Side chains at the interface of a minibinder and a DUF4440 protein

An aspartate surrounded by aromatic rings is the most distinctive residue of this site on the target, a bacterial DUF4440 domain-containing protein. The binder is a 79-residue minibinder. Every structure and binding outcome here comes from a predictive model, and none has been measured.

Target sequence: MLKQIFLPIFLLLFLACEPQNLPPDPAKLKQEIFDAEAAFAEMAAEKGIAEAFYTFAAEDAVIKRENDTLIMGRVAIRQYYSAPFYQSAKVEWKPDFIKVSTHGDLAYTYGKFTWSSQDSTGKVNKIKGVFHTVWQRQADGNWKYVWD

Starting binder sequence: QSKLSDEQIRALVALVESDKAVILKQDKDVTSYRVTLDGKIYFAIRFAKGSHYVWEKGQPIYVVADGKITLFSPDPGSR

Folding the sequences together gives this model.
Amino acid sequence: MLKQIFLPIFLLLFLACEPQNLPPDPAKLKQEIFDAEAAFAEMAAEKGIAEAFYTFAAEDAVIKRENDTLIMGRVAIRQYYSAPFYQSAKVEWKPDFIKVSTHGDLAYTYGKFTWSSQDSTGKVNKIKGVFHTVWQRQADGNWKYVWD
Amino acid sequence: QSKLSDEQIRALVALVESDKAVILKQDKDVTSYRVTLDGKIYFAIRFAKGSHYVWEKGQPIYVVADGKITLFSPDPGSR
């Protein structure tokens, strides 16, 4: 009784370094969000908060404000910031933290903002707080906020 | 300080809606007004979707939307 042992001749080690869809460079993604926040803050300073919040909003963006009010959509967000309360003061901010998804399609930030106003005596009044913002990459590749 | 009654707020909106207020500024979706009611000066904003802000200078802002009158609530905890 001869037992033929057939050794399988084909161990094809395809250690193919197939190009995976490599995730974008994390440092580049962080820089993109930093630049989006900076452009947002610059427009707020140059054109006012209503125009900035409108321009950087995704079409279906949501902001949460006082009394757990949800303001839904970029038109409603512009309407909120059109109140005269926001027309006489300046706001500035920078992100203290940026995290971007591995795929580069979603990000969140938090940081500090300062509202400044000047009364009739020239005294500057300041109100400080923390923002938390979610950004989504749009189909055109640009970043828009979807939550603030 | 004057607190506006519901009747006064609705009268201010009616003056805006009947073109009896002075236009101060007009953009695509937003028109601002000066409104005179009973010899006093008020301000209003009319939005293209039919809501209004109405106020007296230096006083709280009233929001008129969907038949309701509420106070505008700014959020100092937000940018």

Each step makes one substitution in the baseline, the best binder so far.

Problem: Binder R79 forms salt bridges with target E37 and D148 and lies against F40, F53, W93, F113 and F131. It also hydrogen-bonds to target T133 and, through its backbone, Y81. What does R79Y do?

Solution: Predicted binding is far weaker, and the binder cannot be placed reliably. A ring might suit the aromatic lining, but it probably cannot make up for the lost positive charge.

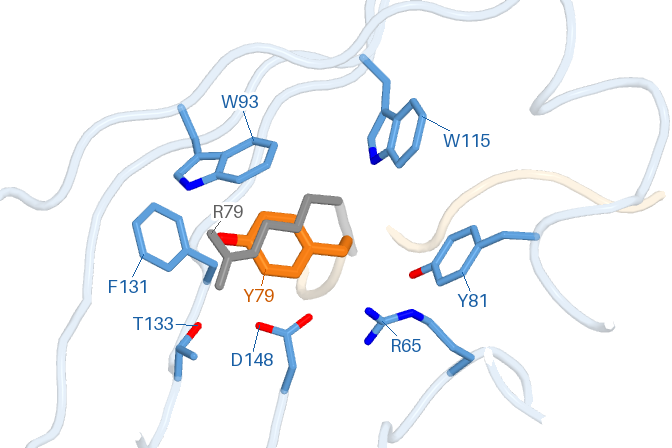
R79Y, with the old side chain gray, the new one orange, and target residues including W93, F131 and D148 blue. In every panel, a dashed line is a polar contact in that particular model; the text follows the consensus of the predictions, so the two can differ.

Problem: R79L puts a smaller, nonpolar side chain in place of the arginine in that acidic, aromatic pocket. How does it fare?

Solution: It brings a large predicted loss, with no dependable pose. Hydrophobicity alone seems insufficient here.

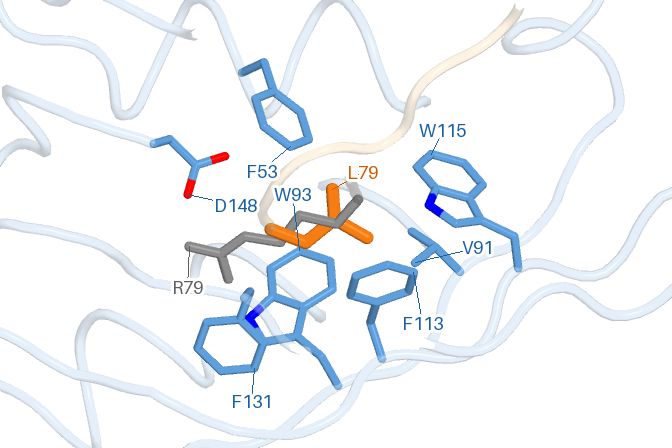
R79L among target residues including F53, W93, F113 and D148.

Problem: Binder Y53, on a strand, hydrogen-bonds to the backbone of target Q79 and rests against A83. What follows from Y53L?

Solution: It is expected to reduce affinity greatly, and the binder's placement becomes uncertain. Leucine lacks both the reach and the hydroxyl that likely tie this strand to the target helix.

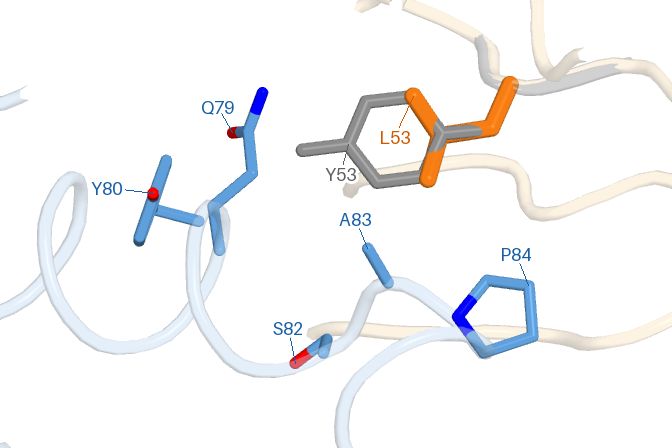
Y53L, laid onto the baseline pose, with target Q79, S82 and A83.

Problem: Binder F47, on another strand, lies against target Q79 and S82. What happens with F47H?

Solution: Predicted binding weakens sharply, and no trustworthy pose emerges. The smaller, more polar ring may cover this helical surface poorly.

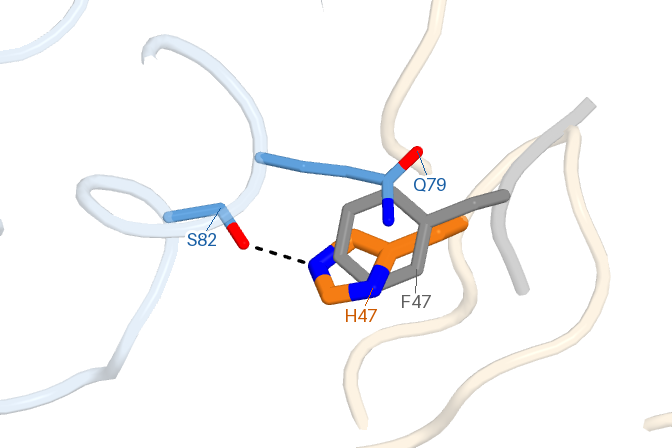
F47H beside target Q79 and S82.

Problem: Binder K49 sits in a loop and only grazes target V75. What does the charge reversal K49D bring?

Solution: The predicted gain is large, and K49D joins the baseline. The aspartate merely brushes target Q79, while binder S51 loses its hydrogen bond to Q79 and binder S73 its packing against target E66. These contacts do not explain the gain.

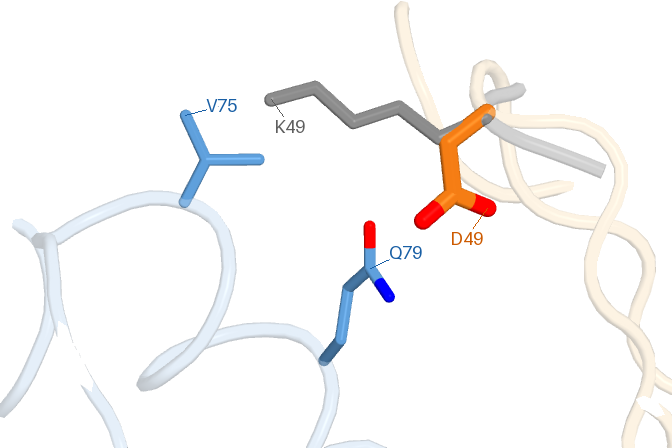
K49D with target V75 and Q79.

Problem: Binder W55, a strand residue, rests on target P84. How does a different aromatic side chain, W55Y, compare?

Solution: It is predicted to weaken binding greatly. Tyrosine finds no stable contact, and the pose shifts. Binder D27, D29 and V30 now meet target V75, M72 and A76, respectively, but D29 loses a salt bridge with target R78, and binder F47 leaves target Q79 and S82. The broad indole against proline probably holds the sheet in position.

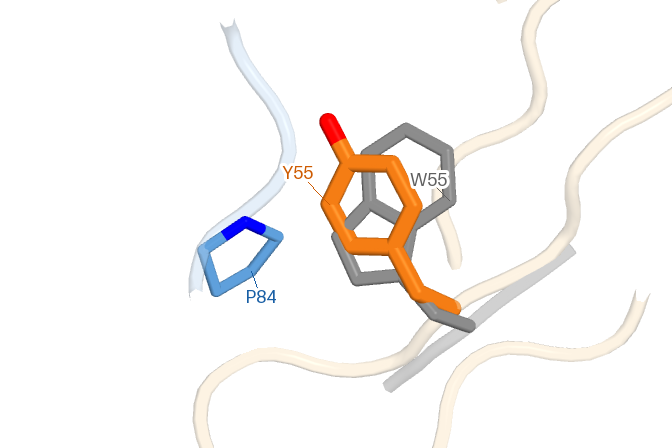
W55Y near target P84, with the old binder laid onto the new pose.

Problem: R79A trims to a methyl group the binder side chain that reaches target E37 and D148. What is the effect?

Solution: A large predicted loss follows, without a reliable pose. As with tyrosine and leucine, the likely cause is that the pocket needs a long side chain ending in a positive charge.

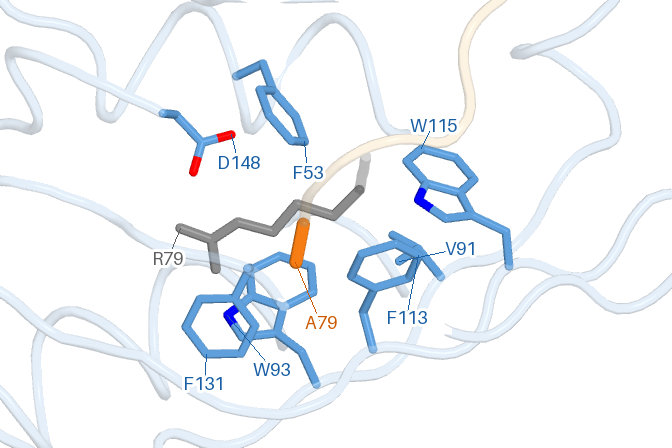
R79A among target residues including W93, F113, F131 and D148.

Problem: Binder V30 lies on a strand and has no consistent contact with the target. What does V30Q change?

Solution: It is expected to enhance affinity and is carried forward. Glutamine hydrogen-bonds to target S82, binder I45 settles against that serine too, and binder D27 gains a salt bridge with target R78. The longer polar side chain seems to span a gap that valine cannot.

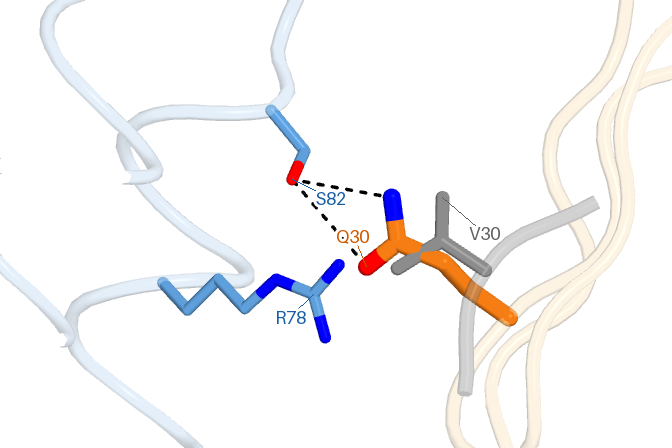
V30Q with target R78 and S82.

Problem: Binder I61, in a loop, touches target P84 and F85. What comes of shortening it with I61A?

Solution: Predicted binding is stronger, so I61A enters the baseline. Alanine keeps only the P84 contact. Elsewhere, binder Q30 meets target R78, binder Y53 meets target S82, and binder S73 hydrogen-bonds to target E66. Less bulk may let the surrounding interface seat more closely.

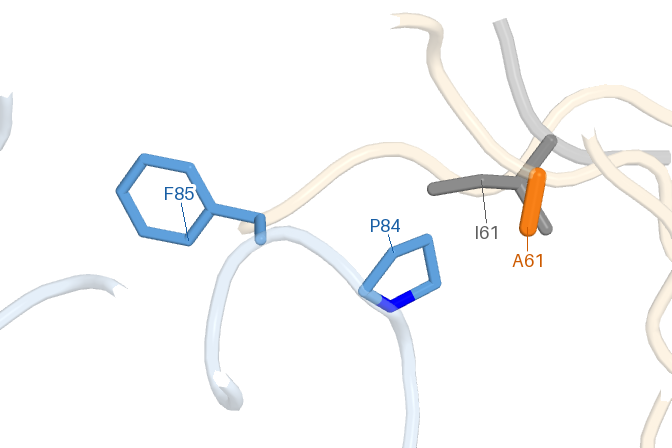
I61A beside target P84 and F85.

Problem: Binder loop residue D75 lies against target R65 and E66 and hydrogen-bonds to the E66 backbone, while its own backbone bonds to target Y80 and Y86. How does D75Q fare?

Solution: Predicted affinity is about the same, and the baseline keeps aspartate. Glutamine makes only a backbone hydrogen bond with target E66, and binder F72, S73 and S78 also lose contacts. Binder P76, however, gains packing against target F85, Y86 and W115, which may compensate.

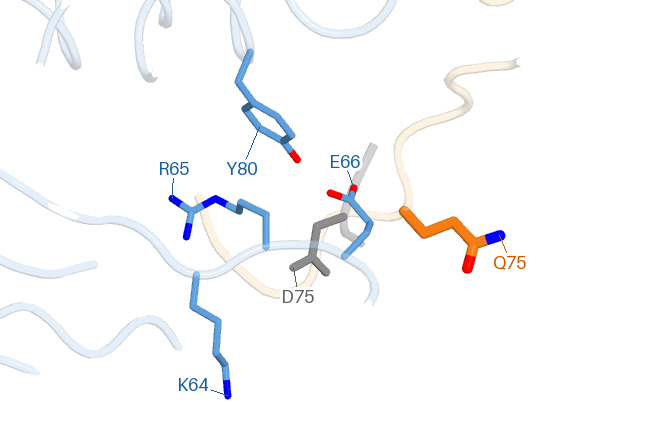
D75Q with target K64, R65, E66 and Y80.

Problem: F47I exchanges the binder ring covering target Q79 and S82 for a branched aliphatic side chain. What results?

Solution: The substitution is expected to reduce affinity sharply. Isoleucine touches Q79 but misses S82, and binder Q30, D75 and P76 lose contacts as well. A broad, flat face may be needed to cover both target residues.

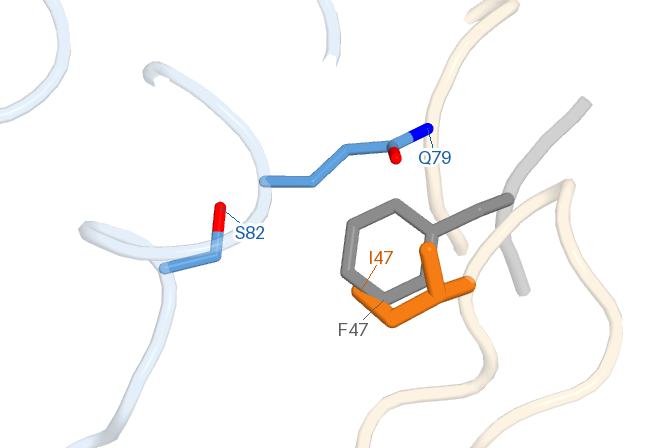
F47I beside target Q79 and S82.

Problem: Binder D27, on a strand, forms a salt bridge with target R78. What happens when D27N removes the charge?

Solution: Predicted binding is essentially unchanged, and D27 stays. Asparagine only skims R78, and binder Q30 stops packing against it. The bridge appears dispensable, perhaps because binder D29 also pairs with that arginine.

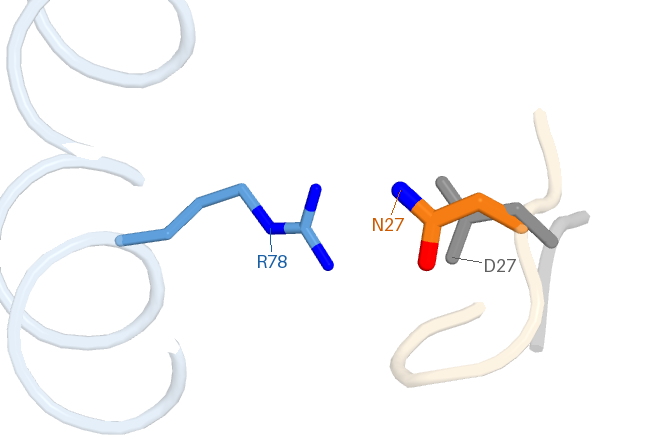
D27N next to target R78.

Problem: F47L offers target Q79 and S82 a side chain that branches farther out than isoleucine. How does it compare with the baseline's phenylalanine?

Solution: The predicted loss is large. Leucine also keeps Q79 and misses S82. Binder D29 and Q30 lose their contacts with target R78, and binder S51 its hydrogen bond to target Q79. Shape, beyond hydrophobicity, appears to matter.

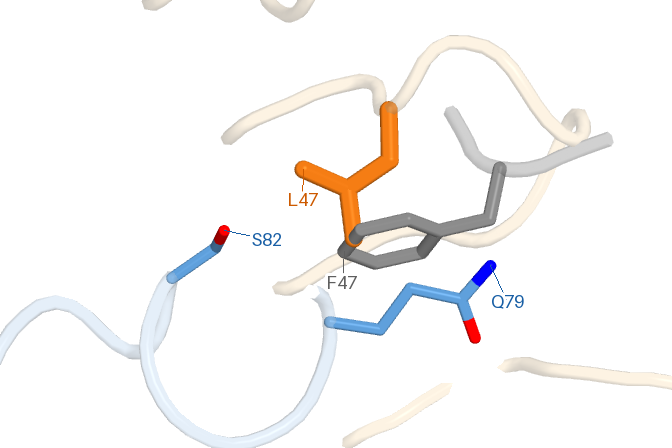
F47L beside target Q79 and S82.

Problem: Binder G77, in the loop leading to the pocket, lightly touches target F113 and V130. What does G77N do?

Solution: Expected affinity hardly moves, and glycine is retained. Asparagine makes the same glancing contacts, so it seems tolerated without adding anything. Binder D75 loses its backbone bond to target Y86, and binder P76 its contact with target I127, at no evident cost.

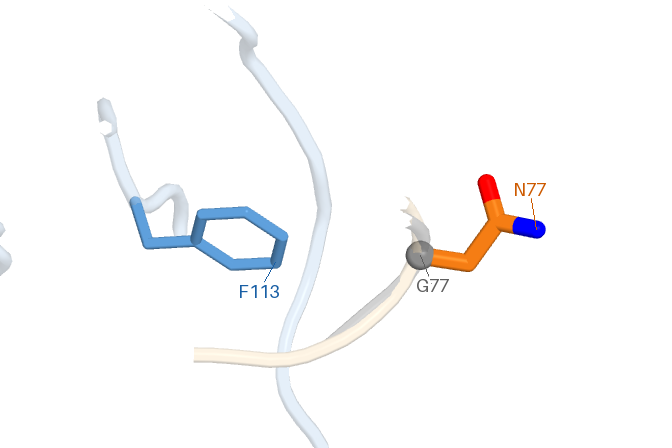
G77N near target F113.

Problem: Binder loop residue D29 rests against target V75 and forms a salt bridge with R78. What follows from D29R?

Solution: It is predicted to weaken binding. The new arginine packs against target Y54 and hydrogen-bonds to it, but also lies against target R78, and binder Q30, S51 and S73 lose contacts. Replacing attraction with repulsion probably outweighs the new interactions.

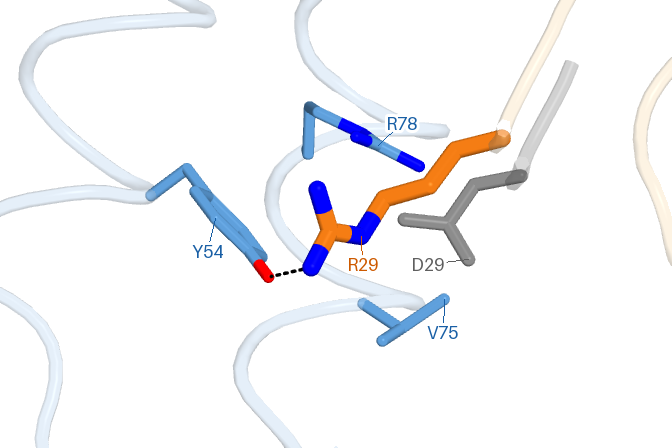
D29R with target Y54, V75 and R78.

Problem: Binder F47 still covers target Q79 and S82, and binder Q30 and I45 now touch that serine too. What does F47H do in this setting?

Solution: Predicted binding is far weaker, with no settled pose. The added neighbors apparently cannot stand in for the phenyl ring.

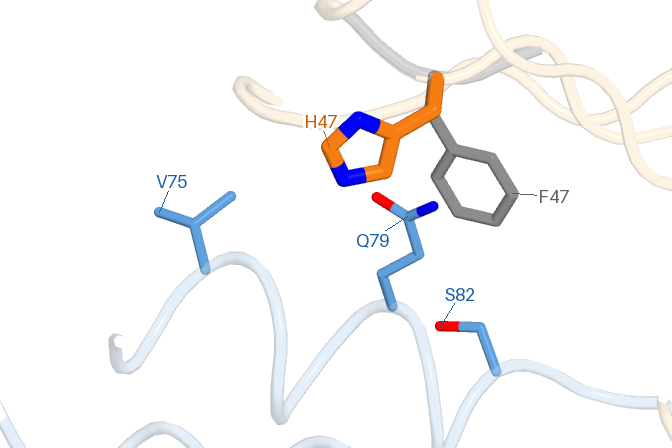
F47H, laid onto the baseline pose, with target V75, Q79 and S82.

Problem: Binder Q59, in a loop, just brushes target P84. What is the effect of the shorter amide in Q59N?

Solution: There is no appreciable predicted change, and the baseline stands. Asparagine grazes P84 in the same way, suggesting a peripheral position, although binder D75 and P76 lose their links to target Y86 and I127, respectively.

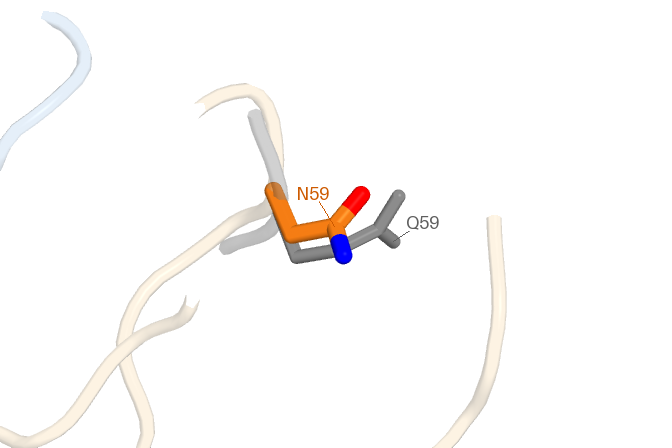
Q59N, with no target residue close enough to be drawn.

The best design overall is K49D+V30Q+I61A, with a confidently modelled interface and far stronger predicted binding than the start.

Final binder sequence: QSKLSDEQIRALVALVESDKAVILKQDKDQTSYRVTLDGKIYFAIRFADGSHYVWEKGQPAYVVADGKITLFSPDPGSR

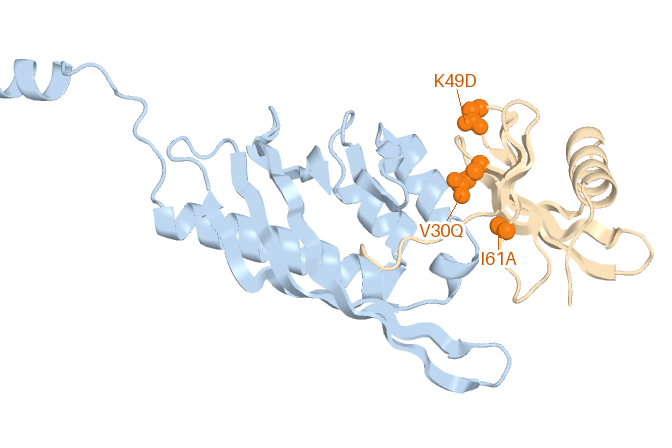
The final complex, with the target pale blue, the binder pale orange, and side chains that differ from the start as orange spheres.

The predictions favor a binder with arginine at position 79, reaching through the aromatic pocket to target E37 and D148. Along the target's helical surface they favor phenylalanine at binder position 47 over Q79 and S82, tyrosine at 53 bonded to the Q79 backbone, and tryptophan at 55 on P84. Around this core, they prefer glutamine at binder position 30 to reach target S82, a small alanine at 61 and, for reasons the contacts leave open, aspartate at 49.

Binder positions 27, 59, 75 and 77 tolerate the amides tried. The predictions argue against an uncharged residue in the pocket, smaller replacements for binder F47, Y53 or W55, and a positive charge at binder position 29, where aspartate complements target R78.